The target is 4a-hydroxytetrahydrobiopterin dehydratase from Synechococcus. The site is a largely helical surface, together with the end of the chain, and the binder is a nanobody.

Target sequence: MALEEAAINTKLQELGTGWQRHGKRLVLCGTFRNFVDAMAFAQAITPLAESQGHHPDLEIGWGRCTVLLTTHDAGGLTEKDFNLAKAIDCIR

Starting nanobody: QLQLVESGGGLVQAGGSLRLSCTASGSTYAMGWFRQGPGKEREFVAVINFDSGKIYYVDSVKGRFTISRDNAKNTLYLQMNSLKSEDTAVYYCAALPSFYSPYFYWGKGTRVTVSS

In silico complex, binder last:
């Protein structure tokens, strides 16, 4: 079940700087020196996502890796999205 | 190139405790522990970000395992209490050397066996 708006606002304040709420998604725009480092960030996220059984969408370009989180079968944001975001905050 | 040396693995009875150590040869931005059990994929256990102080644990170890660091020795610890047979695995130390190099370096691993 998707989180209510008050819970989302509270949990968003607990995340590191740079996370934004875009409708039903959490979005983090990572900036890097080059494509290799952007891909390395995506690779560092992989074991965190696999361990939690919850996965982001990633948009990767030269010097950029955008992380997008949502829970599709809940139609919005859930604890799973915030838990993965918290883990990502530990590697950024 | 960053090198990581783990120690502290061994055989322990269920309900017991072990403390793993990992010494890094250079600067690290974040460090953590992963493990691979028999016939399983490598899974995340815990991570600490040294810049922000943020810590994250996988749910299965929360309240039983504690990650910590001794800055003077450049050493990461994993205190494992209330061990269960499902904690049996090779435990790997992992590290990110800087904010601008977001790829993990890996240790060779240390074996933990929890007998019932």
């Amino acid at each position: 079940m998707a989180l209510e708006e008050a819970a989302i606002n509270t949990k968003l304040q607990e995340l590191g700087t740079g996370w934004q709420r875009h409708g039903k998604r959490l979005v983090l725009c990572g900036t890097f020196r080059n494509f290799v480092d952007a891909m390395a960030f995506a690779q560092a996220i992989t074991p965190l996502a696999e361990s939690q059984g919850h996965h982001p969408d990633l948009e990767i370009g030269w010097g950029r890796c955008t992380v997008l989180l949502t829970t599709h079968d809940a139609g919005g944001l859930t604890e799973k999205d915030f838990n993965l975001a918290k883990a990502i905050d530990c590697i950024r | 190139q960053l090198q990581l040396v783990e120690s502290g693995g061994g055989l322990v009875q269920a309900g017991g405790s072990l403390r793993l150590s990992c010494t890094a040869s250079g600067s690290t931005y974040a460090m953590g522990w992963f493990r691979q059990g028999p016939g399983k994929e490598r899974e995340f256990v815990a991570v600490i970000n040294f810049d922000s102080g943020k810590i994250y644990y996988v749910d299965s170890v929360k309240g039983r395992f504690t990650i910590s660091r001794d800055n003077a020795k450049n050493t990461l610890y994993l205190q494992m209490n209330s061990l269960k047979s499902e904690d049996t695995a090779v435990y790997y130390c992992a590290a990110l050397p800087s904010f601008y190099s977001p790829y993990f370096y890996w240790g060779k691993g240390t074996r933990v066996t929890v007998s019932s």

The site includes target Ala44, Pro47 and Leu48 on one helix, Asn83, Ala87, Cys90 and Ile91 on another, and the terminal Arg92. Numbering runs sequentially along each chain, without an antibody scheme. Every structure and change in binding here is computed, and none is measured. Each round alters the best design so far, called the parent.

Introduce Tyr56His/Leu96Phe and what you get is a large predicted improvement in binding. Binder Tyr56 hydrogen-bonds to target Gln52, whereas His56 bonds to the backbone of Asn83 and still rests against Lys86 and Ala87. Binder Phe96 keeps leucine's contact with target Ile91 and also reaches Leu48. The whole nanobody shifts too, and neither substitution can be credited alone. Both carry forward.

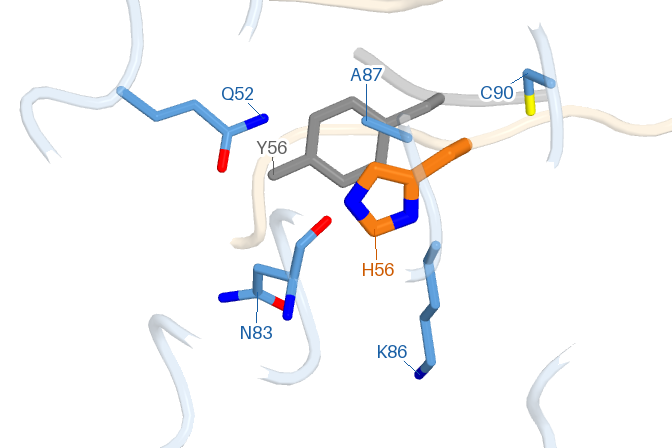
Tyr56His, with the old side chain gray, the new one orange, and target Gln52, Asn83, Lys86 and Ala87 blue. These views use one predicted model apiece and draw its polar contacts as dashes; the text goes by what most predictions agree on, which may be fewer bonds.

Introduced into this parent, Lys54Glu/Phe99Tyr is a predicted setback for binding. Binder Lys54 lies against target Asp89, so glutamate puts two negative charges close together. Binder Tyr99 touches target Arg33 and Asp37, just as phenylalanine does. Repulsion is the plausible cause, though the pair does not isolate it. Both are dropped.

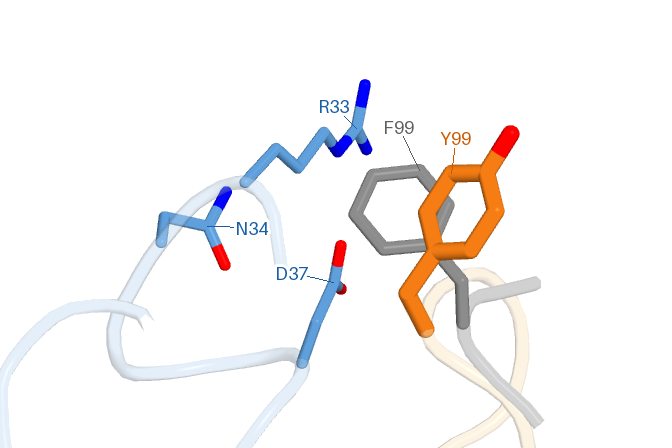
Phe99Tyr beside target Arg33, Asn34 and Asp37.

Pro102Gly likely favors complex formation. Binder Pro102 only grazes target Gln43, and glycine lightly brushes Ala40, Gln43 and Ala44. Elsewhere, binder Phe96 trades target Leu48 for Pro47, and binder Phe99 gains target Arg92. Removing proline's rigid ring may let the loop settle more comfortably against the helix. Gly102 joins the parent.

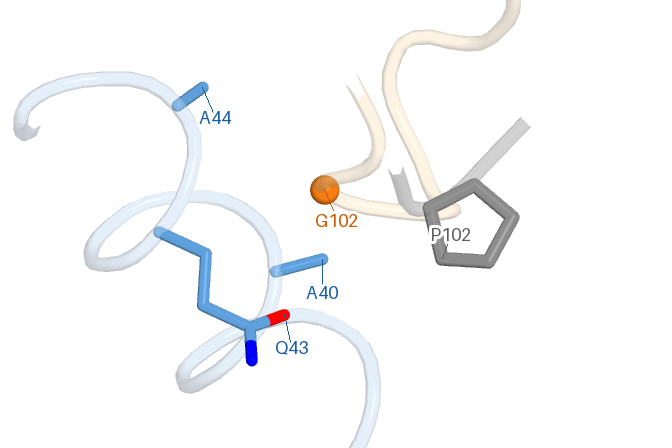
Pro102Gly near target Ala40, Gln43 and Ala44, with the old binder laid onto the new pose.

Introduce Phe104Trp and the model shows no real shift in binding. Binder Phe104 touches target Pro47. The larger tryptophan adds Ala44, Leu48 and Ile91, with a hydrogen bond to the Ala44 backbone. Losses elsewhere, including the bond from binder Asn49 to the backbone of target Arg92, may offset those gains. The parent stands.

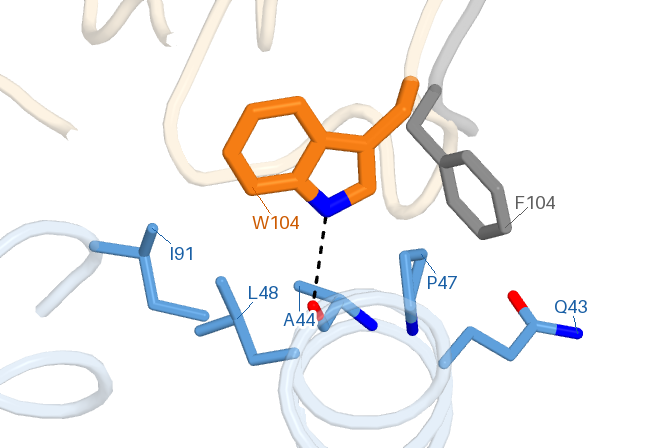
Phe104Trp among target Ala44, Pro47, Leu48 and Ile91.

In this binder, Lys54Arg is predicted to be a neutral change. Arginine lies against target Asp89 as lysine does, and their shared positive charge probably makes them interchangeable here. Lysine stays.

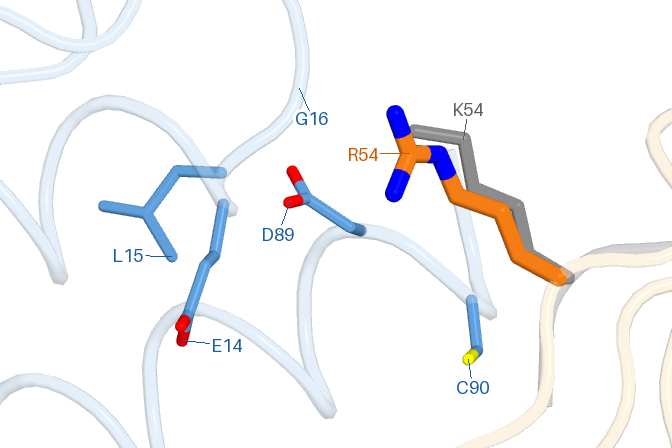
Lys54Arg with target Gly16, Asp89 and Cys90.

Tyr29Glu likely leaves complex formation unaffected. Binder Tyr29 leans on target Ile91 and hydrogen-bonds to its backbone, while glutamate finds no lasting partner. Binder Ala30 now meets Ile91, which may compensate, or the tyrosine may simply contribute little. The parent is unchanged.

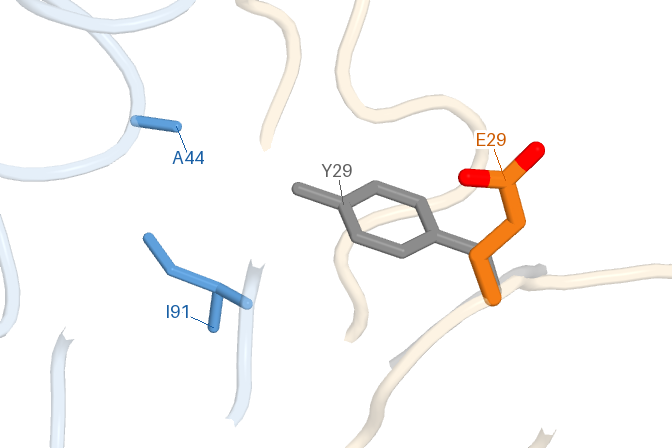
Tyr29Glu with target Ala44 and Ile91.

Make the substitution Tyr100Arg and predicted binding stays about level. Binder Tyr100 rests on target Asp37, whereas arginine only skims Val36, Asp37 and Ala40. An opposite charge nearby does not guarantee a useful salt bridge, and tyrosine is retained.

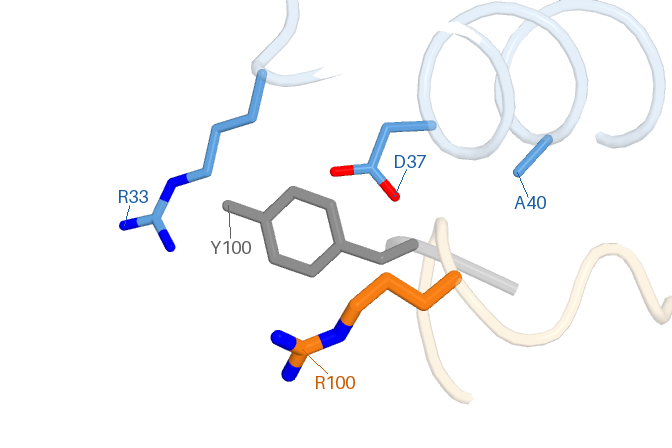
Tyr100Arg near target Arg33, Asp37 and Ala40.

Introduced together, Lys54Arg/Phe104Trp is neutral for modelled binding. Binder Arg54 keeps the contact with target Asp89. Binder Trp104 again reaches beyond target Pro47 to Leu48, Ile91 and the Ala44 backbone, with the same losses elsewhere. Two individually neutral substitutions show no hidden cooperation, and neither is kept.

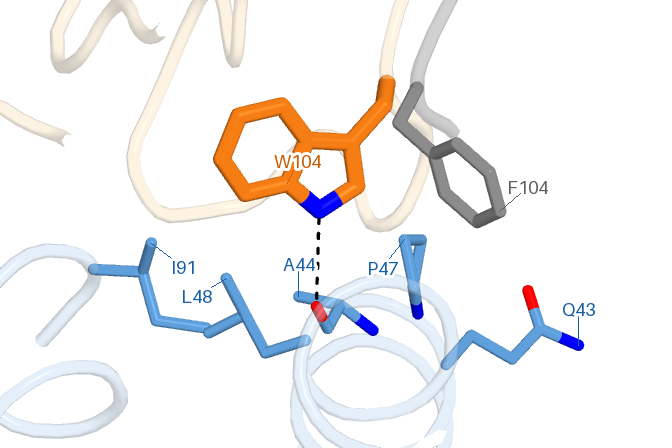
Phe104Trp in the double substitution, with target Ala44, Pro47, Leu48 and Ile91.

Phe96Tyr likely makes little difference to complex formation. The binder's ring keeps target Ala44 and Ile91 but loses Pro47, and the added hydroxyl gains no hydrogen bond to the target. Binder Asp59 picks up a bond to target Asn83 while binder Asn49 loses one to target Arg92, perhaps an even trade. The parent stands.

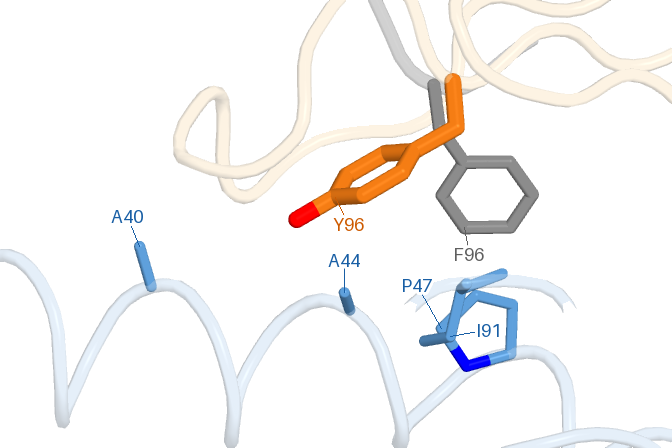
Phe96Tyr among target Ala40, Ala44, Pro47 and Ile91.

Introduce Val47Tyr and what you get is a steep decline in predicted binding. Binder Val47 fits against target Ala87 and Cys90, but with tyrosine the nanobody cannot be placed reliably. There are no trustworthy new contacts to read, although a ring too bulky for this space is a reasonable inference. Valine stays.

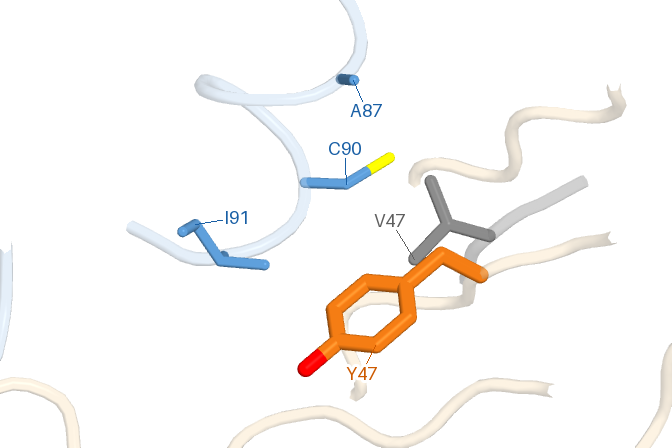
Val47Tyr with target Ala87, Cys90 and Ile91.

Placed in the parent, Tyr29Leu is a neutral change for computed binding. Leucine gives up the hydrogen bond to the backbone of target Ile91 and makes only glancing contact with Ile91 and Arg92. Since glutamate is also tolerated, binder position 29 appears to bear little load. Leucine is not adopted.

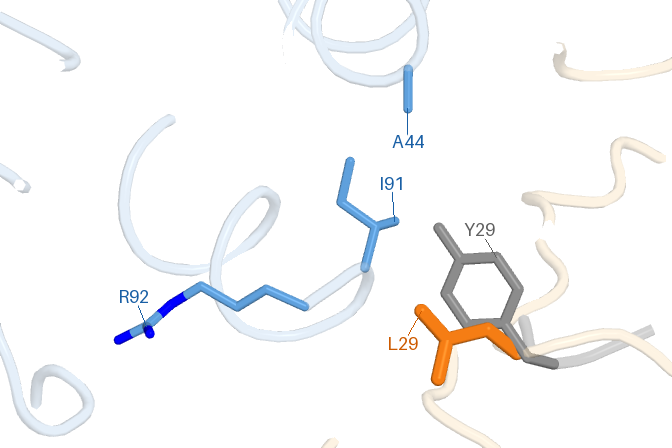
Tyr29Leu with target Ala44, Ile91 and Arg92.

Ala30Val likely disfavors complex formation, and strongly. Binder Ala30 scarcely reaches target Cys90 and Ile91. Valine sits against Ile91, but binder Tyr29 loses its hold on that residue and binder Val47 loses target Ala87. Tyr29 seems dispensable, so the likelier explanation is that the branched side chain wedges the surfaces out of their fit. Alanine stays.

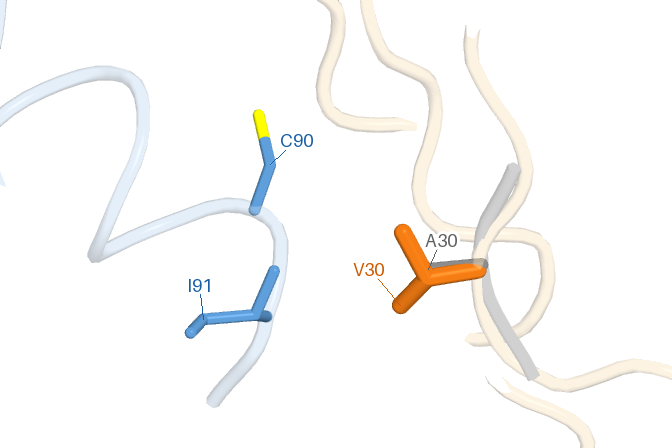
Ala30Val beside target Cys90 and Ile91.

Introduce Asn49Phe/Tyr100Phe and predicted binding falls sharply. In the parent, binder Asn49 hydrogen-bonds to the backbone of target Cys90 and Arg92, and binder Tyr100 touches target Asp37. The variant yields no dependable model of the complex. Position 49 is the stronger suspect, because phenylalanine adds bulk and cannot make those bonds, while position 100 tolerates even arginine. Neither substitution is tested alone, and both are discarded.

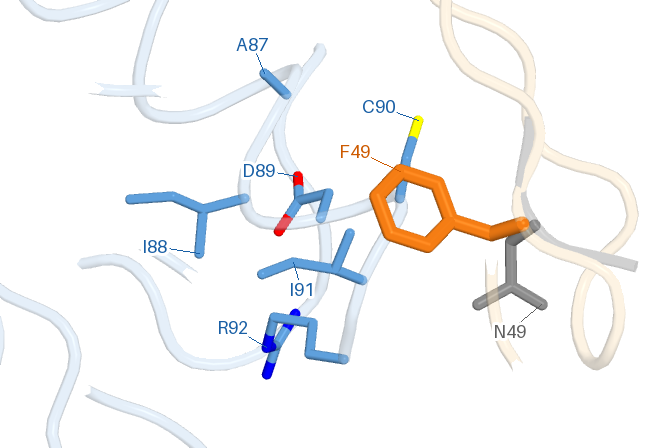
Asn49Phe laid onto the earlier design's pose, near target Cys90, Ile91 and Arg92.

Introduced into this binder, Phe96Leu is a predicted improvement for binding. The restored leucine keeps target Ala44 and Ile91 and gives up Pro47, while binder Gly102 gains a backbone-to-backbone hydrogen bond with target Ala44. The smaller side chain may let the glycine-bearing loop approach the helix. This also suggests that His56 drove the first round's gain, although position 102 was still proline then. Leu96 joins the parent.

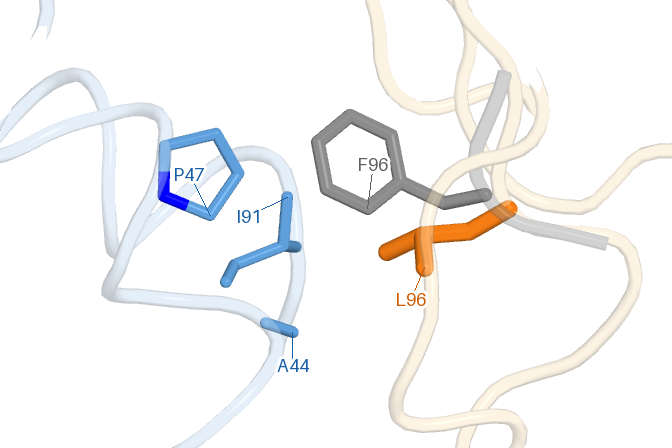
Phe96Leu among target Ala44, Pro47 and Ile91.

Phe104Asn likely disfavors complex formation. In this parent, binder Phe104 covers target Ala44 and Pro47. Asparagine reaches only Pro47, and the backbone bond from binder Gly102 to target Ala44 disappears. A small polar side chain seems a poor match for this nonpolar patch, and phenylalanine stays.

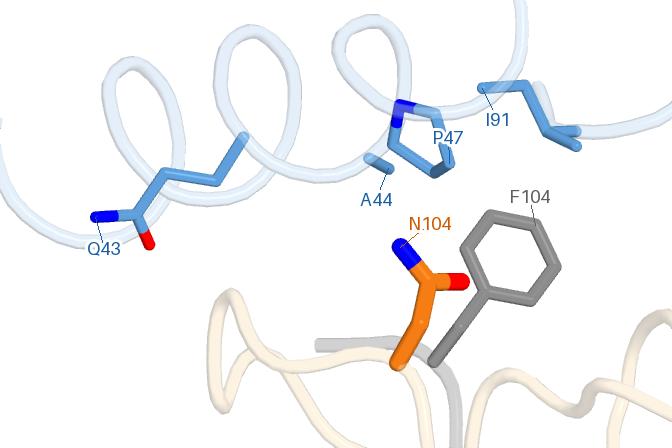
Phe104Asn with target Gln43, Ala44, Pro47 and Ile91.

Make the substitution Val47Pro and the result is a large drop in predicted binding. Proline touches target Cys90 as valine does, but binder Phe44 loses its backbone hydrogen bond with target Ser51. Proline restricts the main chain and lacks an amide hydrogen, so it may distort the strand carrying both binder residues. The parent is retained.

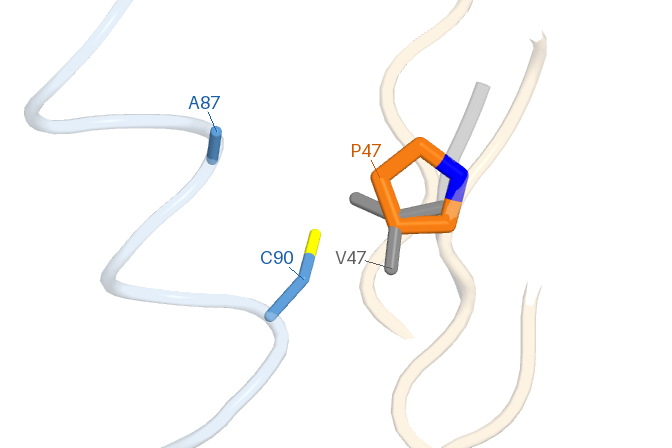
Val47Pro beside target Ala87 and Cys90.

The best design overall is the starting nanobody with Tyr56His/Pro102Gly, position 96 having returned to leucine. Its interface is modelled with confidence, and it is predicted to bind far better than the start.

Final nanobody: QLQLVESGGGLVQAGGSLRLSCTASGSTYAMGWFRQGPGKEREFVAVINFDSGKIHYVDSVKGRFTISRDNAKNTLYLQMNSLKSEDTAVYYCAALPSFYSGYFYWGKGTRVTVSS

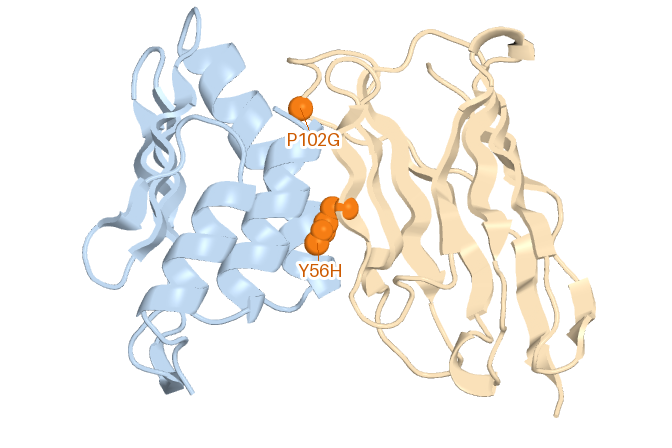
The whole final complex, with the target pale blue, the binder pale orange, and Tyr56His and Pro102Gly as orange spheres.

Against this target, the predictions favor nonpolar cover of the right size over Ala44, Pro47 and Ile91. That means leucine at binder position 96 and an aromatic ring at 104, where tryptophan offers nothing beyond phenylalanine. They also favor hydrogen bonds to the target's backbone: binder His56 to Asn83, Asn49 to Cys90, and flexible Gly102 to Ala44, although only the glycine is tested by itself. Facing target Cys90 and Ile91, the binder does best with compact residues, valine at 47 and alanine at 30. A positive charge at binder 54 appears to suit target Asp89, while binder 29 and 100 tolerate the single substitutions tried.

The predictions argue against extra bulk at binder 30 or 47, proline at 47, and a small polar residue at 104. Less certainly, they also disfavor an aromatic ring at 49 and a negative charge at 54.